Side chains at the interface of a minibinder and 6-carboxy-5,6,7,8-tetrahydropterin synthase

The target is bacterial 6-carboxy-5,6,7,8-tetrahydropterin synthase: MILRKEYWFEAAHFIYNHPGKCRNLHGHSYKLFVLLEGQVNAETGMIIDFDDLSKVVVEKVISKLDHRFLNDLIPLSTAENISVWIWEQLKPELPALCQIEVYETTDNCVIYRGA

The starting design is a 65-residue minibinder: GLNMTPDERIARLWELADRLFAAFRYYERGGSRRDRRLARRAKARNREVMQVIFTLEYAVRLARQ

Structure prediction before any mutation:
Amino acid sequence: MILRKEYWFEAAHFIYNHPGKCRNLHGHSYKLFVLLEGQVNAETGMIIDFDDLSKVVVEKVISKLDHRFLNDLIPLSTAENISVWIWEQLKPELPALCQIEVYETTDNCVIYRGA
Amino acid sequence: GLNMTPDERIARLWELADRLFAAFRYYERGGSRRDRRLARRAKARNREVMQVIFTLEYAVRLARQ
């Protein structure tokens, strides 16, 4: 069984147009889906409590990326590299993590499964 | 003078951006054509405000180098 929860953060990054030229600054409202695959715990009826999941995601990811220049944490802050960084923050705390999805725009999404 | 510092202006602009984002989330959940239009407008205004914020933050960063 897979659960999925939506999160948002608002951040900017620099994009290099050409080597040695001025950078373009881009701000985005990123959508993050966090997916856990597991079995329903018979005592709780849940894979994980969604509030407990959100505590981890907010502490490890949202609080670090929201309102920030992403380049300070992720120097080449493409959606792909952001996705890898998010995975590395979450997987140690959430062993059931099976997939993340990062939308940079409504249409542009990166799906990452840890490999 | 009596004017806000750049950091104070940035903080107030984030308050506006957050309200616009909340409006986007509210109307995004609606099913009407009007709700979808209002959601798109709120998101567009949020993006405009964020562009101002990040432009100002980047200018402040350059001035402190």
């Amino acid at each position: 069984m897979i659960l999925r929860k939506e999160y948002w953060f608002e951040a900017a990054h620099f994009i290099y147009n050409h080597p040695g030229k001025c950078r373009n600054l881009h701000g985005h409202s990123y959508k993050l889906f966090v997916l856990l695959e597991g079995q329903v715990n018979a005592e709780t009826g849940m894979i994980i409590d969604f509030d407990d999941l959100s505590k981890v995601v907010v502490e490890k990811v949202i609080s670090k990326l929201d309102h920030r220049f992403l380049n300070d944490l992720i120097p080449l802050s493409t959606a792909e590299n952001i996705s890898v960084w998010i995975w590395e923050q979450l997987k140690p705390e959430l062993p059931a993590l099976c997939q993340i999805e990062v939308y940079e725009t409504t249409d542009n999404c990166v799906i990452y499964r840890g490999a | 003078g009596l004017n806000m510092t750049p950091d104070e202006r940035i903080a107030r602009l984030w308050e506006l951006a957050d309200r616009l984002f909340a409006a986007f989330r509210y109307y995004e959940r609606g099913g009407s054509r009007r709700d979808r239009r209002l959601a798109r407008r709120a998101k567009a205004r949020n993006r405009e405000v964020m562009q101002v914020i990040f432009t100002l933050e980047y200018a402040v960063r350059l001035a402190r180098q």

The site centres on target strands carrying Glu6, Trp8, Glu10, Ala11, Ala12, Phe14 and Leu25 through Ser29. The target's loops add His67, Arg68, Phe69 and Thr106, and a helix adds Asp72. The binder faces this surface with Trp14, Asp18, Phe21, Phe24 and Arg25 from helix 1, and Asn46, Met50, Phe54, Glu57, Tyr58 and Arg61 from helix 2.

Every structure and outcome here is computed, and none rests on a binding measurement. All mutations are in the binder, and each design is built from and compared with the template, the best design so far.

How does the starting design fare with arginine in place of Asp18 and methionine in place of Arg61?

Result: It underperforms in silico. In the template, Asp18 hydrogen-bonds to target His67 but lies near the like charge of target Glu10, while Arg61 rests on target Phe69 and forms a salt bridge with target Asp72. The variant cannot be placed reliably. Methionine cannot make that salt bridge, a plausible cost, but the effects of the two mutations are not separated.

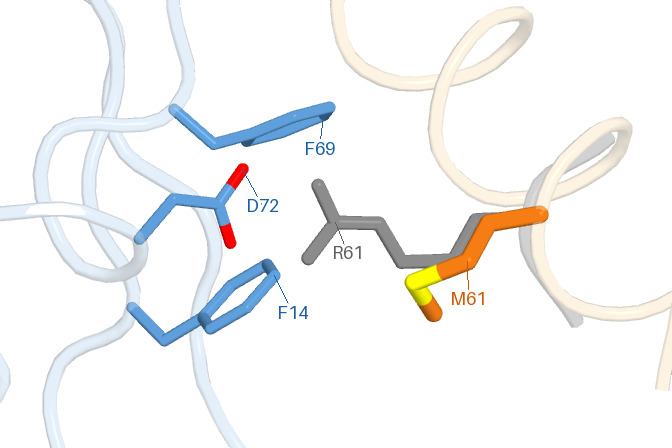
Methionine (new, orange) in place of Arg61 (old, gray), overlaid on the template's pose, with target Phe14, Phe69 and Asp72 in blue. Here and below, any dashes link polar atoms that lie close in one sampled model; the text goes by what most predictions agree on, which may be fewer bonds.

What does methionine in place of Phe54 do on helix 2?

Result: The design scores below the template. Phe54 lies against the target's Ala11, Ala12, Leu25 and Phe69, whereas the methionine variant yields no dependable binding arrangement. This nonpolar patch may suit a rigid ring better than a flexible chain.

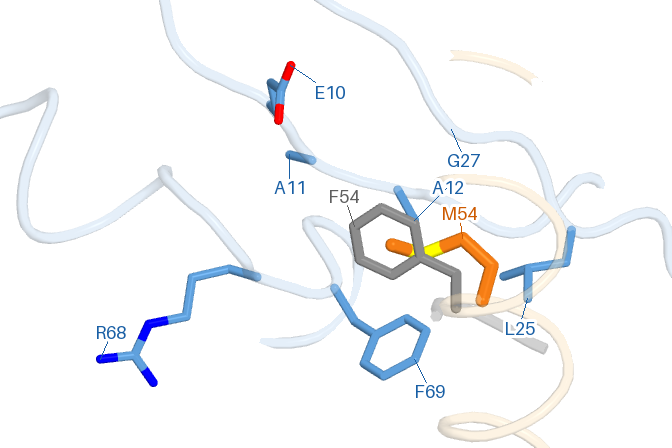
Methionine in place of Phe54, with target Ala11, Ala12, Leu25 and Phe69.

What follows from lysine in place of Ala17 together with tryptophan in place of Tyr58?

Result: This design far outperforms the template in silico and replaces it. Ala17 has no lasting contact, but Lys17 reaches from helix 1 to lie against target Glu10 and form a salt bridge. Trp58 keeps the tyrosine's contact with target Phe14, and its larger ring also reaches target Pro19, Gly20 and Phe69. Elsewhere, binder Lys43 gains a hydrogen bond to target Thr106, binder Met50 meets target Gly27, and binder Asp18 loses its bond to target His67. Charge pairing and broader aromatic packing may both contribute.

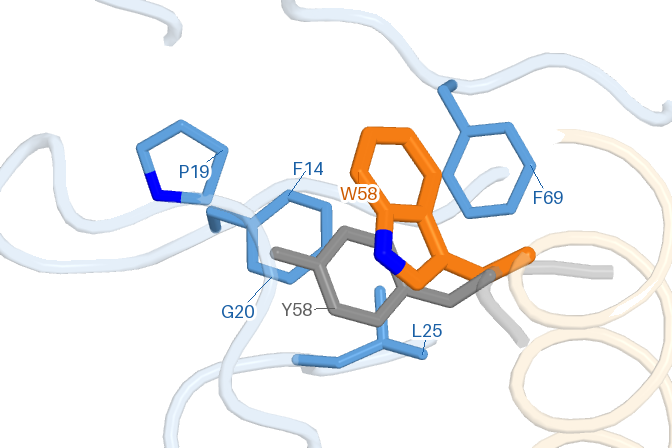
Tryptophan in place of Tyr58, with target Phe14, Pro19, Gly20 and Phe69.

How does the new template respond to tyrosine in place of Phe21?

Result: The design is predicted to bind more weakly. Phe21 rests against target Trp8, while Tyr21 finds no steady partner. Binder Arg25 also loses target Glu6 and Trp8, and binder Lys43 loses its bond to target Thr106. The added hydroxyl may fit poorly here and unsettle neighbouring contacts.

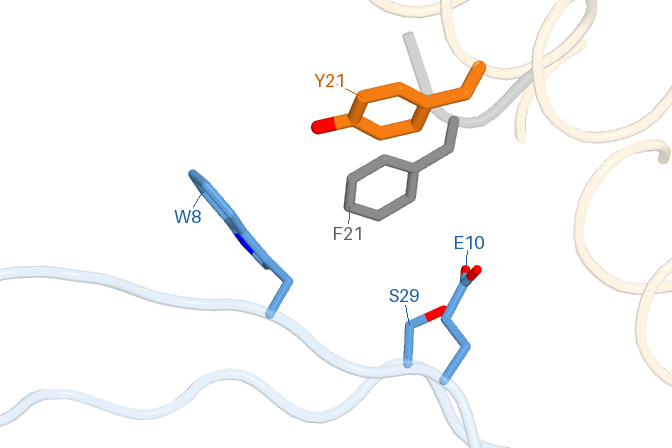
Tyrosine in place of Phe21, with target Trp8, Glu10 and Ser29.

What is the effect of valine in place of Arg25, one turn along helix 1?

Result: The mutation is predicted to be damaging. Arginine both packs against target Trp8 and pairs its charge with target Glu6. Valine keeps neither contact, presumably because it is short and uncharged.

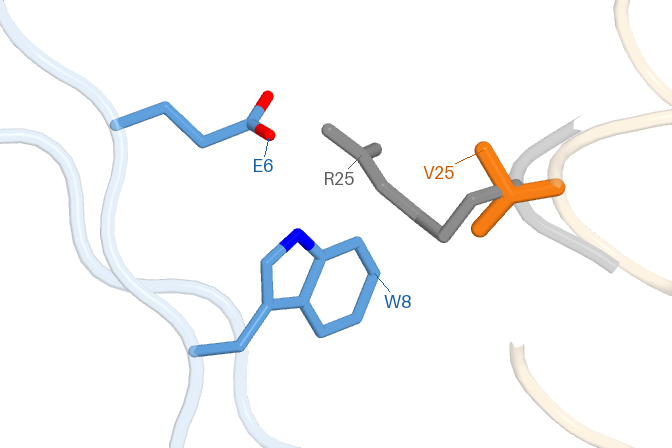
Valine in place of Arg25, with target Glu6 and Trp8.

What happens with isoleucine in place of Phe21 and leucine in place of Phe24?

Result: The design scores far below the template. Both phenylalanines lean on target Trp8, but Ile21 only grazes target Glu10 and Ser29, and Leu24 holds no consistent contact. Binder Asn46 and Met50 also lose their interactions with target Glu10. Hydrophobic character alone seems insufficient beside the target's tryptophan, although neither mutation can be blamed individually.

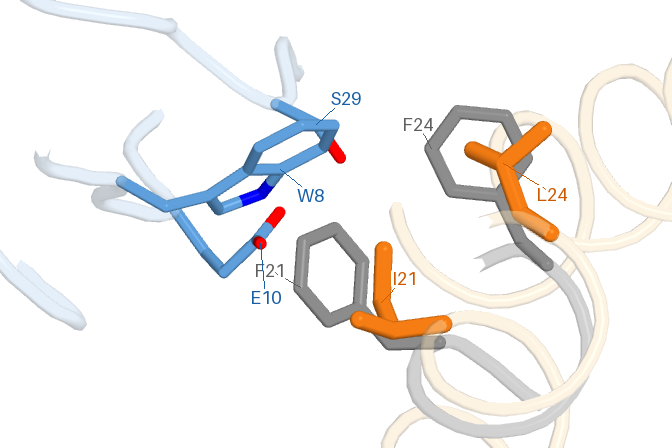
Isoleucine in place of Phe21 and leucine in place of Phe24, with target Trp8, Glu10 and Ser29.

How does leucine in place of Met50 compare?

Result: It is predicted to be advantageous, and the design becomes the template. Methionine contacts target Glu10, Gly27 and His28, and leucine keeps Glu10 and His28 of these. Binder Trp14 and Phe54 now also pack against target Glu10, while binder Asn46 loses its hydrogen bond to it. The less flexible leucine may help its neighbours settle against the strand.

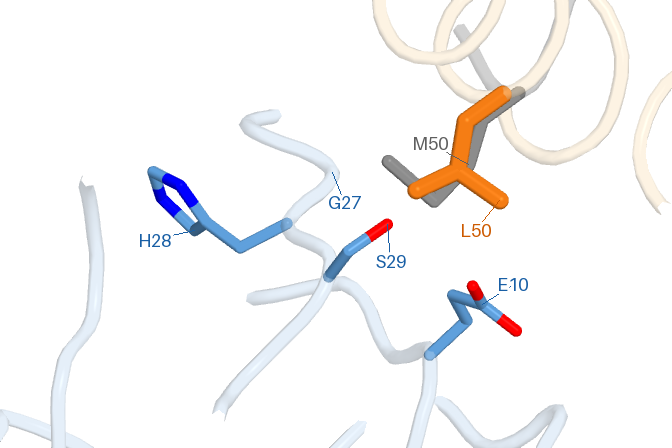
Leucine in place of Met50, with target Glu10, Gly27, His28 and Ser29.

What comes of lysine in place of both Phe21 and Leu50?

Result: The design underperforms by a wide margin in silico. Phe21 packs against target Trp8, and Leu50 against target Glu10 and His28, but the double mutant gives no trustworthy model of the complex. Burying charges at packing positions probably costs more than the nearby glutamate can repay, though each lysine's share is unknown.

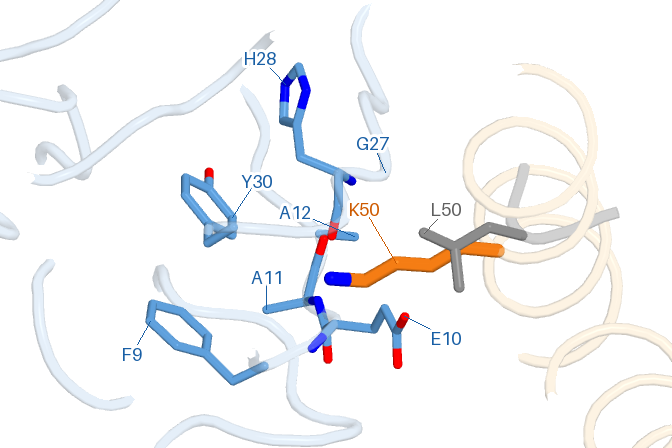
Lysine in place of Leu50, overlaid on the template's pose, with target Glu10, Gly27, His28 and Tyr30.

Where does a design with tryptophan in place of Phe54 rank?

Result: It scores far below the template. Phe54 now contacts target Glu10, Ala11, Ala12, His67 and Phe69, and tryptophan keeps these while adding target Leu25 and Arg68. However, binder Gln51 loses its hydrogen bonds to the backbone of target Leu25 and Gly27, and binder Trp14 leaves target Glu10, although binder Asn46 regains its bond there. The bigger ring may gain its contacts by displacing its neighbours.

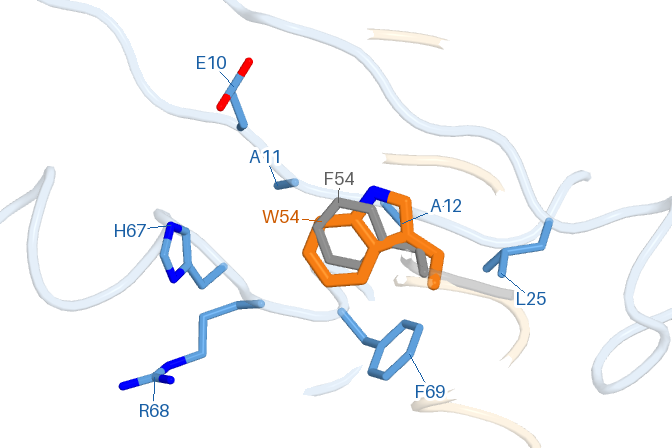
Tryptophan in place of Phe54, with target Ala11, Ala12, Leu25, Arg68 and Phe69.

What about alanine in place of Lys17, combined with isoleucine in place of Leu50?

Result: Weaker binding is predicted. Alanine gives up the lysine's packing and salt bridge with target Glu10. Isoleucine still touches that glutamate but trades target His28 for Gly27, and binder Lys43 loses its bond to target Thr106. The outcome fits a useful role for the salt bridge without isolating it.

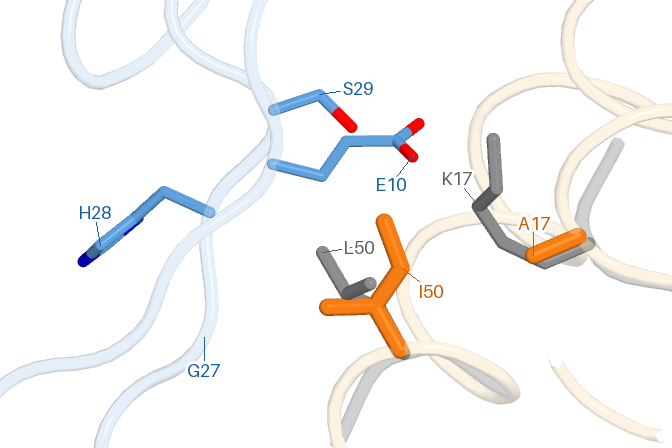
Isoleucine in place of Leu50 and alanine in place of Lys17, with target Glu10, Gly27 and His28.

How does valine in place of Phe54 fare?

Result: The mutation is predicted to be severely damaging. Valine reaches only target Ala12 and Leu25, giving up the ring's contacts with target Glu10, Ala11, His67 and Phe69. Binder Leu50 also loses target Glu10, and binder Asp18 comes close to that like charge. Valine appears too small to span the patch.

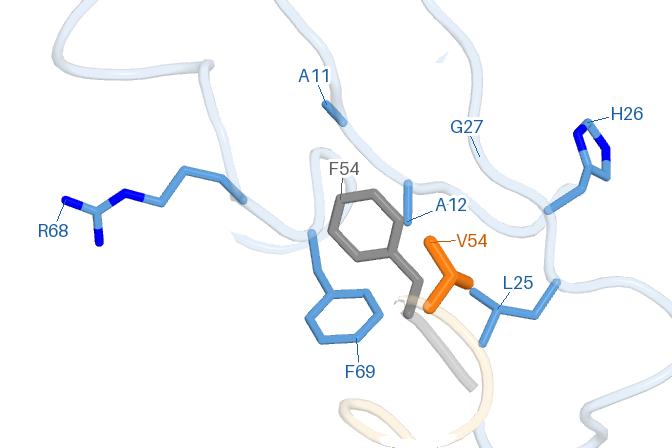
Valine in place of Phe54, with target Ala11, Ala12, Leu25 and Phe69.

What is predicted for lysine in place of Phe54?

Result: The design falls far short of the template in silico. It has no reliable placement on the target, so its contacts cannot be read. A charged amine is probably ill suited to the largely nonpolar surface that phenylalanine covers.

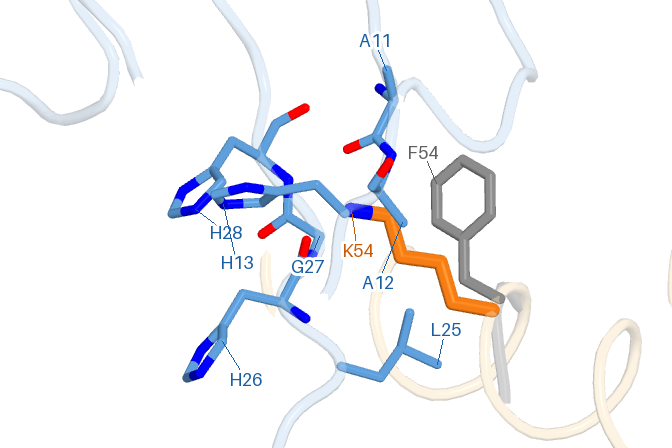
Lysine in place of Phe54, overlaid on the template's pose, with target Ala11, Ala12, Leu25 and His26.

What does tyrosine in place of Phe54 bring?

Result: The design is predicted to bind much more weakly. Tyrosine keeps most of the ring's packing, adds target Arg68 and hydrogen-bonds to the backbone of target Glu10 and Arg68. Neither it nor binder Leu50 now packs against that glutamate. These contacts do not readily explain so large a drop, though burying a hydroxyl may cost more than its bonds return.

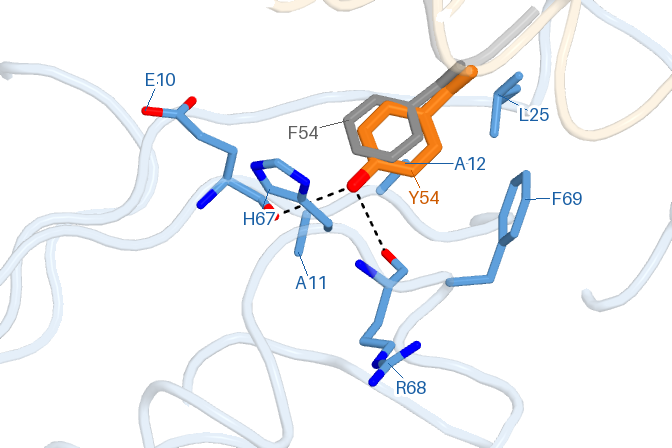
Tyrosine in place of Phe54, with target Glu10, Ala11, Ala12, His67, Arg68 and Phe69.

What happens with glycine in place of Asn46 on helix 2?

Result: The design scores far below the template. Asparagine hydrogen-bonds to target Ser29, whereas glycine makes no stable contact, and binder Phe21 and Phe24 both come away from target Trp8. Losing the bond, or loosening the helix with glycine, may disturb how both helices sit.

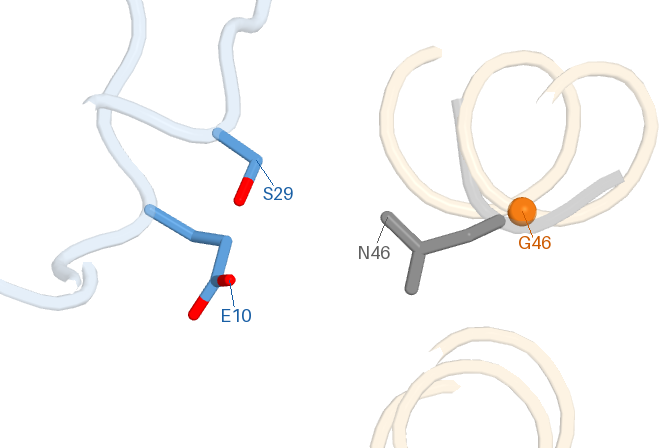
Glycine in place of Asn46, with target Glu10 and Ser29.

How does histidine in place of the adjacent Arg47 perform?

Result: The design is predicted to bind more tightly and becomes the template. Either side chain only brushes target Gly27, so direct contact does not explain the gain. Binder Asn46 recovers its hydrogen bond to target Glu10, and binder Gln51 and Phe54 settle against target Gly27. Meanwhile, binder Trp14 loses target Glu10 and binder Gln51 loses its bond to target Leu25. The benefit may be indirect.

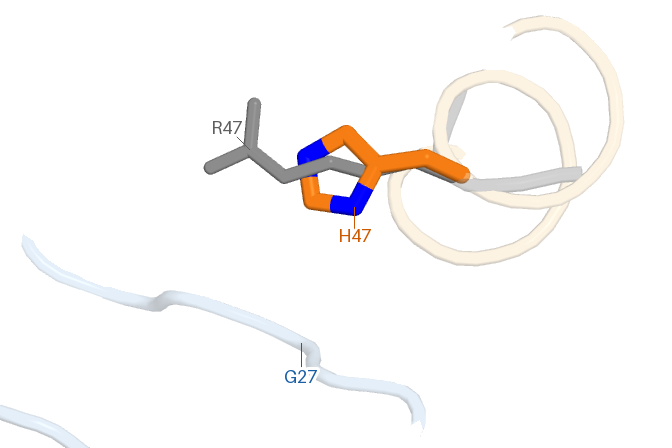
Histidine in place of Arg47, with target Gly27.

What is the outcome of glutamate in place of Lys43 with glycine in place of Leu50?

Result: The pair is predicted to be damaging. Lys43 only skims target Trp8 and Thr106, and glutamate skims just the threonine. Glycine loses all of leucine's packing, which in this template covers target Glu10, Gly27 and His28. Binder His47 gains a hydrogen bond to the backbone of target Gly27, but binder Gln51 and Phe54 stop packing there. The missing leucine is a likely cause, though the charge reversal may contribute.

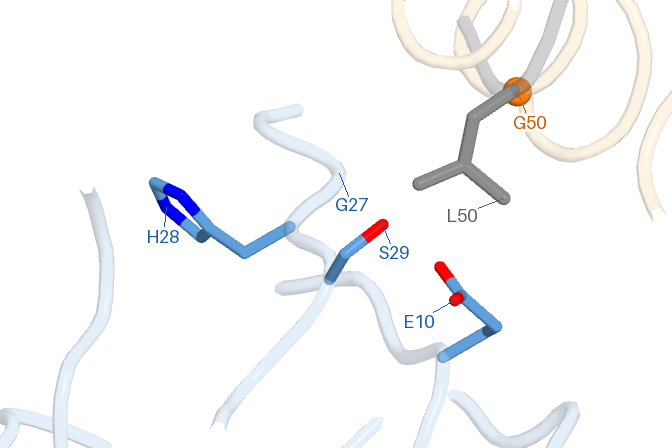
Glycine in place of Leu50, with target Glu10, Gly27, His28 and Ser29.

How do lysine in place of Arg25 and aspartate in place of Lys43 fare together?

Result: The design underperforms the template in silico. Lys25 preserves the salt bridge with target Glu6 and the packing against target Trp8, while Asp43 turns a glancing contact with target Thr106 into a hydrogen bond. Despite some gains elsewhere, binder Phe24, Asn46 and Leu50 lose contacts with target Trp8, Glu10 and Gly27, respectively. The mutated residues' own contacts do not account for the decline.

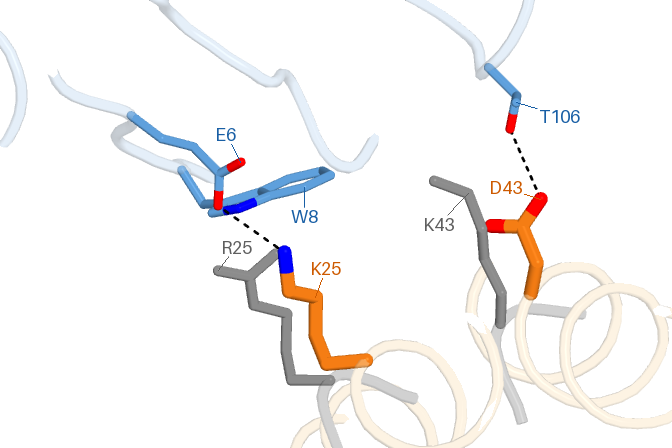
Lysine in place of Arg25 and aspartate in place of Lys43, with target Glu6, Trp8 and Thr106.

The best design overall carries Lys17, His47, Leu50 and Trp58, has a confidently modelled interface, and far outperforms the starting design in silico: GLNMTPDERIARLWELKDRLFAAFRYYERGGSRRDRRLARRAKARNHEVLQVIFTLEWAVRLARQ

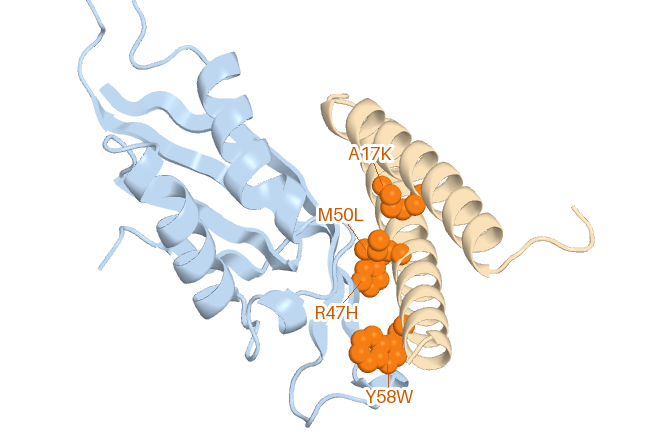
The final complex, with the target in pale blue, the binder in pale orange and the side chains that differ from the start as orange spheres.

On the binder's helix 1, the predictions favor phenylalanines at 21 and 24 against target Trp8, and long, positive side chains facing the target's glutamates: Arg25 for Glu6 and Lys17 for Glu10. Lys17 shares its credit with Trp58 on helix 2, whose broad ring covers target Phe14 and Phe69.

Elsewhere on helix 2, they favor Asn46 for hydrogen bonds to target Glu10 and Ser29, Leu50 for packing against target Glu10, Gly27 and His28, and histidine at 47 for less evident reasons. Phe54, over target Ala11, Ala12 and Phe69, scores above every replacement tried. The modelled interface also retains binder Trp14 against target His67, binder Gln51 bonded to the backbone of target Gly27, and binder Arg61 paired with target Asp72.

The predictions argue against hydroxyls on the binder's rings at 21 and 54, lysine at its nonpolar packing positions, glycine at 46 or 50, and a short side chain at 25. Acidic residues at 43 are doubtful, though seen only alongside other mutations. At position 54 especially, a matching size and polarity appear to matter more than additional contacts.